# Tuning a nanobody against a Rhodococcus opacus SCP2 domain

The target is an SCP2 domain-containing protein from Rhodococcus opacus, and the sequence used here may be just one domain of it.

Target sequence: MSLSFFSQEWCDAAKAVVNANEEMQRGFDDPASFTNRMALGTLDRDDLITHVEWKAGQIVSWTPAQSYDDDLFLIVGAALPTWRECADGVSEGKKLLMAGRLKLVKGPLAAAISNADALNSFLRSWGQIDTDWNV

The site spans several strands, adjoining loops and helical residues, mixing hydrophobic side chains with both acidic and basic ones. The binder is a 118-residue nanobody.

Starting nanobody: QVQLVETGGGLVQPGGSLKLSCAASGSGSPGFDPGWYRQAPGKQRELVATMFDDGDTFSEDSVKGRFTISRDNAKNTVYLQMNSLKPEDTAVYYCNAAVYGGRFRDYWGQGTQVTVSS

Predicted complex (target, then binder):
């Protein structure tokens, strides 16, 4: 049975897939120091927002249920179809960023650049999840 | 709701300068994060310059050193200073604000034409 995008069940499956992703680990500048909280937002969809807590390059929490607005290191935003394009591997994150379809809404530019390969691999690994995009 | 209005476009000769303005009105939403994009005829829209919440800026390689993004918070206005303009800078320039305050919103202006020609 497919999992609704950004549901808690989807986040649990995605956490397992991402934490097993060795390509992503190799893409971090320094995985041991990648410890932060991030939000993934969906344009005009307040019901499609998730929060990810990283510890040493591993996700320790991924949930739609909470907001950490004042304690967020990174906020990345995209429209729902754009999230799907990332997961399906049909568009690269760099191209989407240059087109204004993927936004770094909050966060230091240096951190985004230093970990760009890992973050792109993170998004691409979502394609391993049997996702229901009709949300 | 945020409304963005660009001004300052026009016709200029190669080597010339223009300063674009983007006035924001409406919402008091936190996390206003401005950027400039451009779209040349027959091409995809591309990022030109953006300003991050930590004060750092990014400029696309083809405009680095020539274009500068800046902000006047008192006027709620973002600027793009464009120097040493080239014909390949000809495009419609759009102002963008990506806003997050527990919800993600993305606002675009209507655009202002910049034409660099002899």
């Amino acid at each position: 049975m497919s999992l609704s995008f950004f549901s808690q069940e989807w986040c649990d499956a995605a956490k397992a897939v991402v934490n097993a992703n060795e390509e992503m680990q190799r893409g971090f500048d320094d995985p041991a120091s990648f410890t932060n909280r991030m939000a993934l937002g969906t344009l005009d969809r307040d019901d499609l927002i998730t929060h990810v807590e990283w510890k040493a390059g591993q996700i320790v929490s991924w949930t739609p249920a909470q907001s950490y607005d004042d304690d967020l290191f990174l906020i990345v935003g995209a429209a729902l179809p754009t999230w799907r394009e990332c997961a399906d591997g049909v568009s690269e994150g760099k191209k989407l960023l240059m087109a204004g379809r993927l936004k770094l809404v909050k966060g230091p530019l240096a951190a985004a650049i230093s970990n760009a390969d890992a973050l792109n691999s993170f998004l691409r690994s979502w394609g391993q999840i049997d996702t229901d995009w009709n949300v | 709701q945020v409304q963005l209005v660009e001004t300052g476009g026009g016709l200029v000769q190669p080597g010339g300068s223009l300063k674009l303005s983007c006035a924001a009105s409406g919402s008091g939403s936190p996390g206003f994060d401005p950027g400039w994009y451009r779209q040349a005829p027959g091409k995809q829209r591309e990022l030109v310059a953006t300003m991050f919440d930590d004060g750092d800026t990014f400029s696309e390689d083809s405009v680095k050193g020539r274009f500068t993004i800046s902000r006047d918070n008192a006027k709620n206005t973002v600027y793009l200073q464009m120097n040493s303009l080239k014909p390949e800078d000809t495009a419609v320039y759009y102002c963008n604000a990506a806003v997050y305050g527990g919800r993600f919103r993305d606002y675009w202006g209507q655009g202002t034409q910049v034409t660099v020609s002899s």

Nothing here has been measured: all structures and binding effects are computed predictions. Numbering is sequential along each chain and follows no antibody scheme. Target residues are always identified as such; the rest belong to the nanobody.

At the start, CDR3 supplies most of the interface. F104 lies across the target's strands and forms a backbone hydrogen bond with target D44, while R103, R105 and D106 make salt bridges. In CDR2, F52 and F58 meet target L109, and framework residues Y37 and L47 rest around target M98, A99 and G100. Each design is built on the running best and compared with it.

## F52Y, G101R and R103G

F52 rests against target L109. In CDR3, G101 has no lasting contact, and R103 forms a salt bridge with target D46.

The triple mutant is predicted to bind better and becomes the running best. Y52 keeps target L109 and adds target L104, R101 makes no stable contact, and G103 only grazes target D46 and I49. The tyrosine's wider contact may help, but the three mutations cannot be separated. The salt bridge from position 103 is evidently dispensable in this combination.

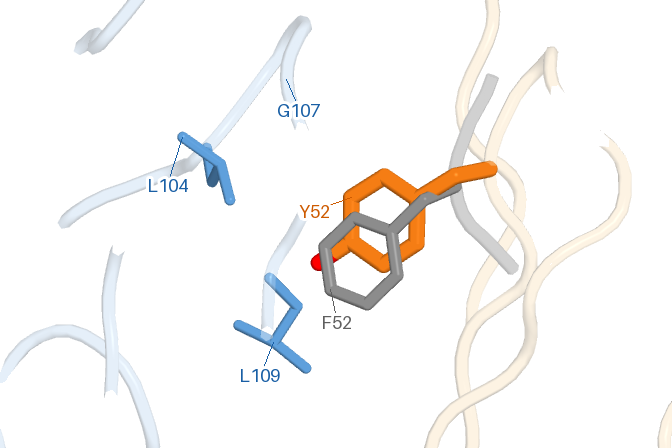
F52Y beside target L104, G107 and L109, with the old side chain in gray, the new one in orange and target residues in blue. These views use one predicted model apiece and draw its polar contacts as dashes; the text counts only contacts that most of the models share.

## Y52W, F58A and R105I

Y52 touches target L104 and L109, and F58 now covers target M98, L109 and I113. R105 pairs with target D44 and D46.

This design ranks far lower and is set aside. W52 keeps target L109 and hydrogen-bonds to the backbone of target L104, but A58 and I105 hardly reach the surface. Y100 picks up target V105. Losing both a hydrophobic contact and the charge partner of the target's acidic loop could explain the drop, though no single mutation can be blamed.

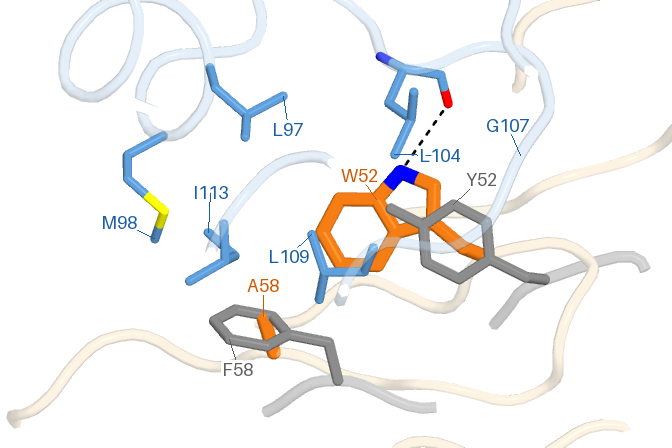
Y52W and F58A with target M98, L104, L109 and I113 among the surrounding residues.

## F32D

F32, in CDR1, makes no consistent contact with the target.

With aspartate there, the design ranks about the same, and the running best stands. D32 is equally uninvolved, which probably explains why so different a side chain matters so little.

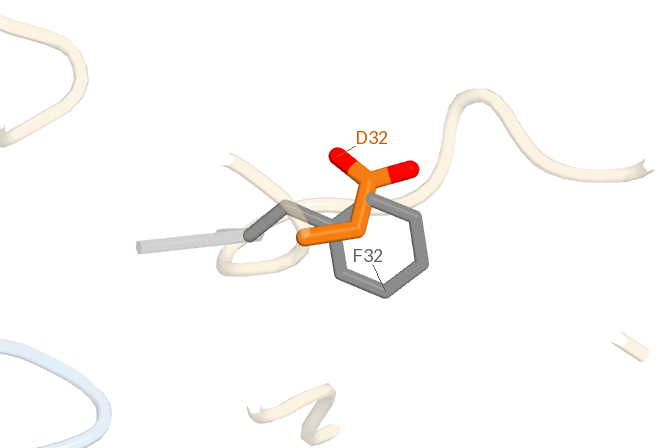
F32D, with no target residue near enough to draw.

## G31D

The neighboring G31 also has no lasting contact with the target.

The mutation is predicted to be tolerated but brings no gain, so it is not kept. D31 finds no partner, suggesting that this part of CDR1 lies outside the interface.

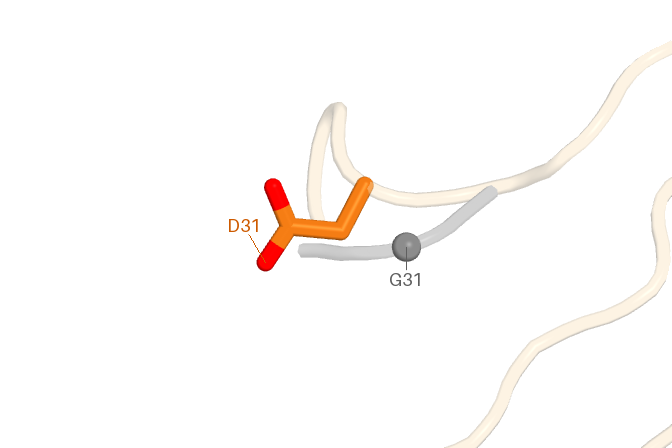
G31D, with no target residue within drawing range.

## D33R

D33, further along CDR1, only brushes target L104, V105 and K106.

The arginine variant is predicted to bind more tightly and is carried forward. R33 hydrogen-bonds to the backbone of target L104 and G107 and lies against target K106. Arginine is long and rich in hydrogen-bond donors, so it can probably reach carbonyls that aspartate cannot serve. A nearby lysine might seem to call for an acid, but here the backbone appears to be the more useful partner.

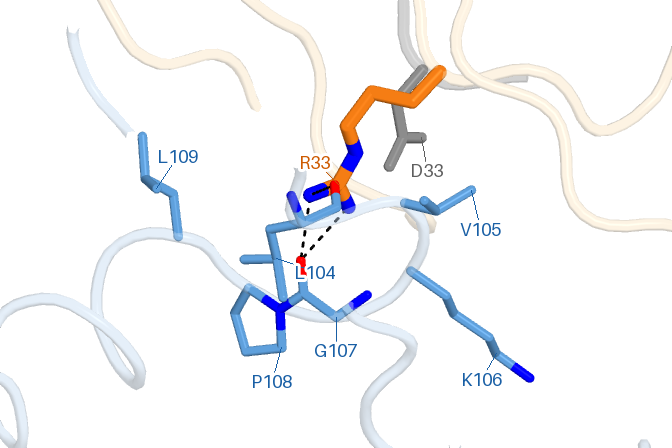
D33R alongside the target stretch from L104 to L109.

## F58T

In the current running best, F58 leans on target L109.

Threonine is predicted to be advantageous, and this design becomes the running best. T58 touches target M98, and the pose shifts. Y37 loses target G100, and L47 gives up its packing and backbone hydrogen bond with target M98. In exchange, R33 gains target V105, Y52 settles against target L104, and D53 meets target G107. The smaller side chain may let CDR1 and CDR2 seat more closely, although smallness alone may not suffice, since alanine was part of a much poorer design.

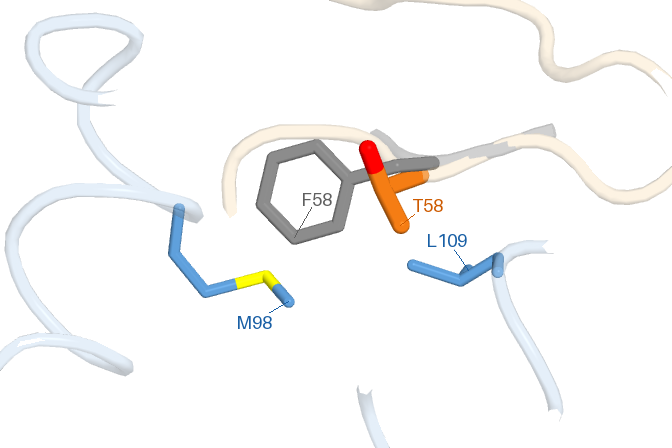
F58T near target M98 and L109, with the old binder laid onto the new pose.

## F32D with R33 and T58 in place

F32 still has no steady partner on the target when the same mutation is made in this newer background.

This time the design is predicted to bind worse and is dropped. D32 merely skims target V105. The earlier framework contacts of Y37 and L47 return, while D54 loses its hydrogen bond to the backbone of target A110, T58 leaves target M98, and Y100 leaves target I49. The effect is probably indirect, perhaps through the shape of CDR1. A mutation that is neutral in one background need not stay so in another.

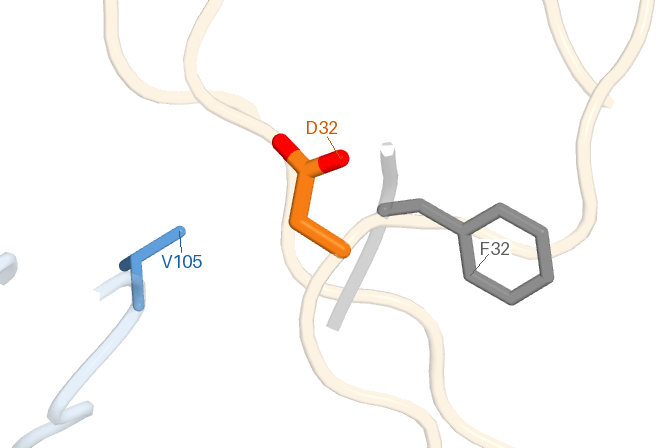
F32D next to target V105.

## Y100M

Y100, in CDR3, sits against target I49 and I75.

The methionine design ranks lower, leaving the running best unchanged. M100 touches target Y68, I75 and V105 but not I49. Nearby, F104 gains target Y68 while losing target G41 and K103. A flexible chain may hold this part of CDR3 less well than the rigid tyrosine ring does.

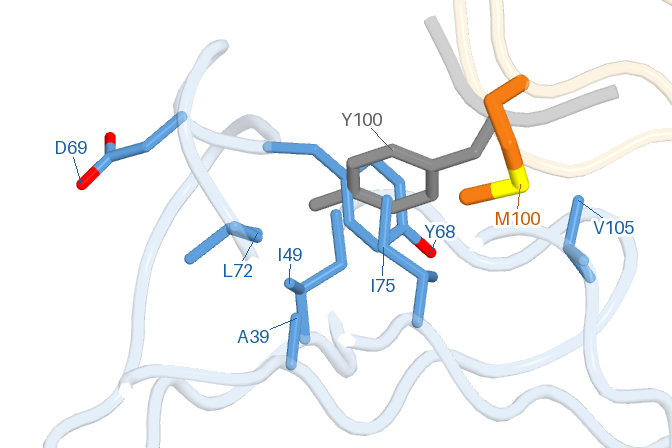
Y100M among target residues including I49, Y68, I75 and V105.

## G103D

G103 makes only glancing contact with target D46 and I49.

Predicted binding is essentially unchanged, and the mutation is not adopted. D103 lies against target D46, bringing like charges together, while new hydrogen bonds link Y37 to target K103 and Y100 to target H51. These may offset the repulsion, or solvent may screen it.

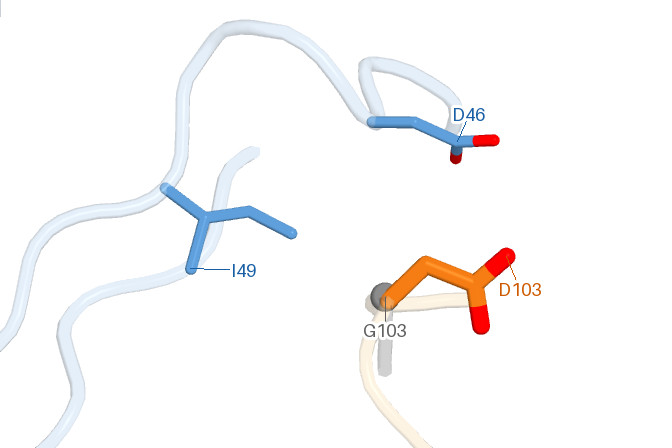
G103D beside target D46 and I49.

## F32D, D56S and T58Y

F32 has no stable contact, whereas in CDR2, D56 touches target L109 and T58 touches target M98.

The combination ranks level with the running best, which stays. D32 grazes target V105, S56 loses contact, and Y58 covers target L109 and I113. The earlier framework contacts return again, as D53 and D54 lose hydrogen bonds to the backbone of target G107 and L109, respectively. Since F32D alone costs something in this background, the other mutations may compensate, perhaps through the tyrosine's packing.

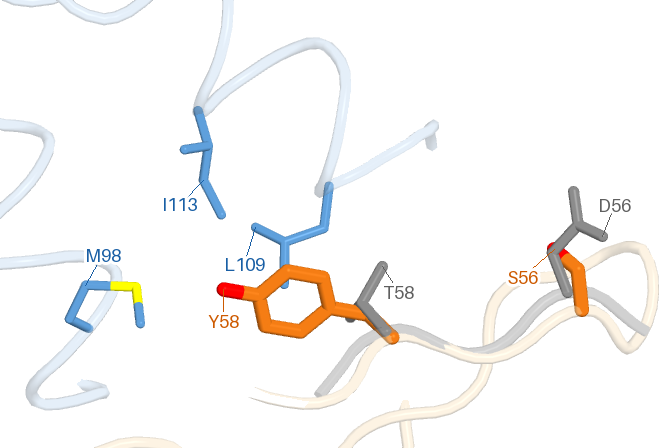
T58Y and D56S near target M98, L109 and I113, with the old binder laid onto the new pose.

## R33S, T58Y and Y100F

R33 hydrogen-bonds to the backbone of target L104 and rests on target V105. T58 meets target M98, and Y100 meets target I49 and I75.

This design is predicted to bind far more weakly and is discarded. S33 scarcely reaches the target, and D53 loses its packing against target G107. Yet Y58 covers target L109 and I113, and F100 adds target Y68 and V105 to the tyrosine's contacts. Losing the hydrogen bond at position 33 is a plausible cause, though the missing hydroxyl at position 100 could also matter.

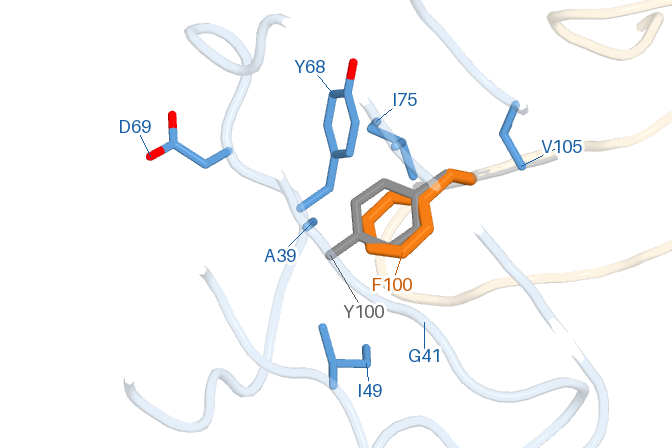
Y100F surrounded by target residues including I49, Y68, I75 and V105.

## G103L

G103, at the fringe of target D46 and I49, now becomes leucine.

The mutation is predicted to be damaging and is not retained. L103 presses against target D46. Y100 moves from target I49 to target V105 and K106, and F104 loses target G41. Because aspartate is tolerated, having a side chain is not itself the problem. More likely, a bulky hydrophobic group suits this polar edge poorly and unsettles its neighbors.

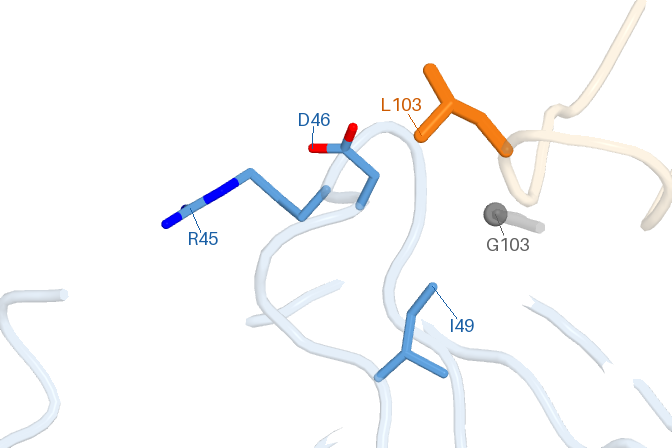
G103L next to target R45, D46 and I49.

## A98P, V99I and F104L

All three positions are in CDR3. A98 touches target K103, and V99 brushes target V105. F104 spreads over target G41, T42, L43, G77, A78, K103 and V105, with its backbone bonded to target D44.

The ranking hardly moves, so the running best remains. P98 adds target V105, and I99 makes no lasting contact. L104 keeps the backbone bond and most of the patch, giving up target A78 and K103. R105 loses target D44, but D106 gains a backbone hydrogen bond to it, and Y100 picks up target H51 and L72. Gains and losses seem to balance.

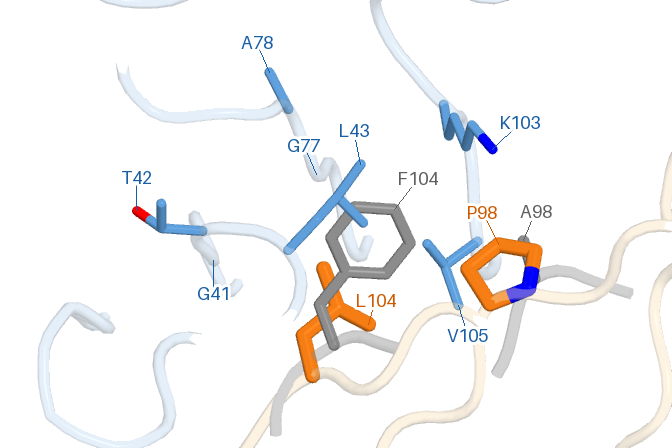
F104L and A98P over target residues including G41, L43, G77, K103 and V105.

## R33T, T58Y and F104L

R33 engages target L104 and V105, T58 touches target M98, and F104 occupies its broad patch on the strands.

Again there is no clear change in predicted binding, and the mutations are left behind. T33 hydrogen-bonds to the backbone of target L104 and V105, and Y58 stays on target M98. L104 retains target G41, L43 and V105 and the bond to target D44, whose side-chain pairing with R105 again gives way to a hydrogen bond from D106. Threonine, unlike serine earlier, preserves backbone bonding at position 33, which suggests that this bond matters more than arginine's charge.

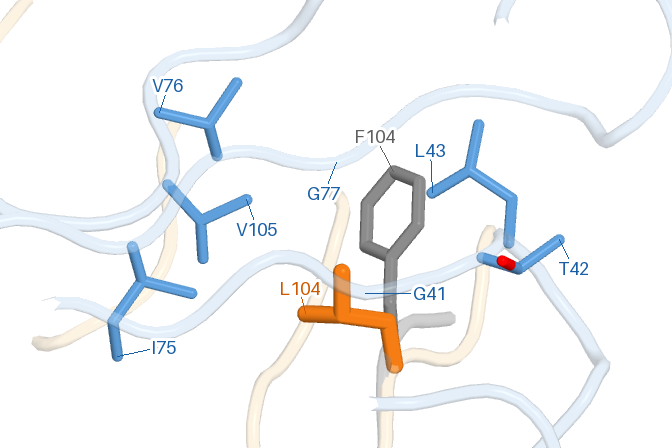
F104L against target residues including G41, L43 and V105.

## D54N

D54, in CDR2, lies against target P108 and hydrogen-bonds to the backbone of target L109 and A110.

Despite the similar shape of asparagine, the design ranks lower and is not kept. N54 makes no stable contact, D53 lets go of target G107, and Y52 loses target L104, while the earlier framework contacts reappear. The carboxylate probably caps exposed backbone NH groups at the start of a target helix, a job a neutral amide does less well.

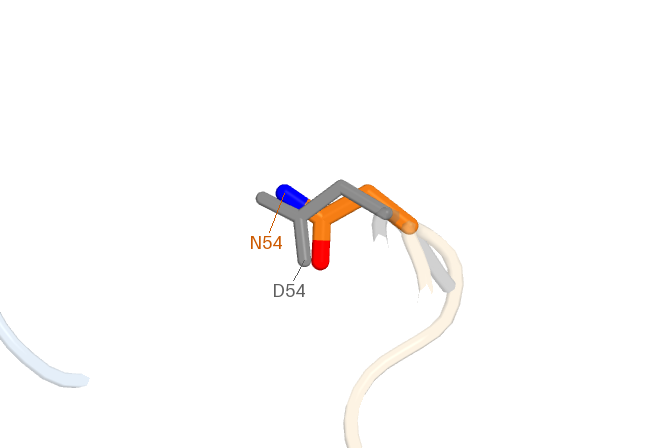
D54N with the old binder laid onto the new pose and no target residue close enough to draw.

## What this target wants from a binder

The overall best is the design that introduced F58T, carrying D33R, F52Y, F58T, G101R and R103G. It is predicted to bind far better than the starting nanobody, and its interface is modelled with confidence.

Final nanobody: QVQLVETGGGLVQPGGSLKLSCAASGSGSPGFRPGWYRQAPGKQRELVATMYDDGDTTSEDSVKGRFTISRDNAKNTVYLQMNSLKPEDTAVYYCNAAVYRGGFRDYWGQGTQVTVSS

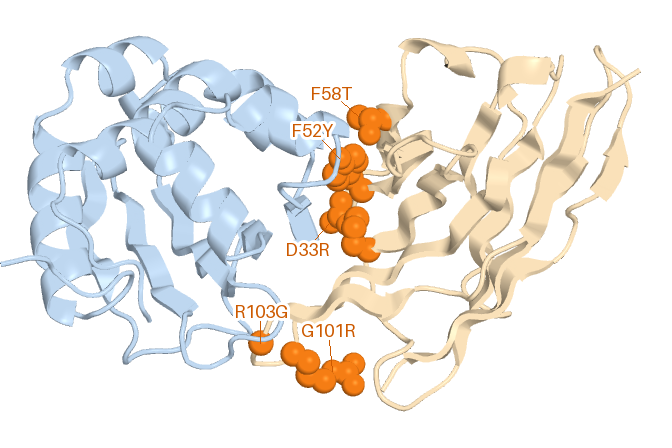
The final complex, with the target in pale blue, the binder in pale orange and side chains that differ from the start as orange spheres.

The predictions favor a binder that satisfies the target's exposed backbone from L104 to A110. That means a hydrogen-bond donor at position 33, with arginine the best supported, and aspartate at 54, assisted by D53. Y52 covers the target's L104 and L109. Threonine is preferred to phenylalanine at 58, though tyrosine can be accommodated in some combinations.

In CDR3, the models favor tyrosine at 100 against target I49 and I75, and a hydrophobic residue at 104, where leucine can replace phenylalanine alongside other mutations. R105 faces the target's acidic loop, and N96 and D106 engage target K103, although none of these three was tested alone. Position 103 accepts glycine or aspartate.

The predictions argue against leucine at 103, methionine at 100, asparagine at 54, and F32D alone once R33 and T58 are present. They also warn against combinations that strip away the backbone bond at 33, or the packing at 58 together with the charge at 105.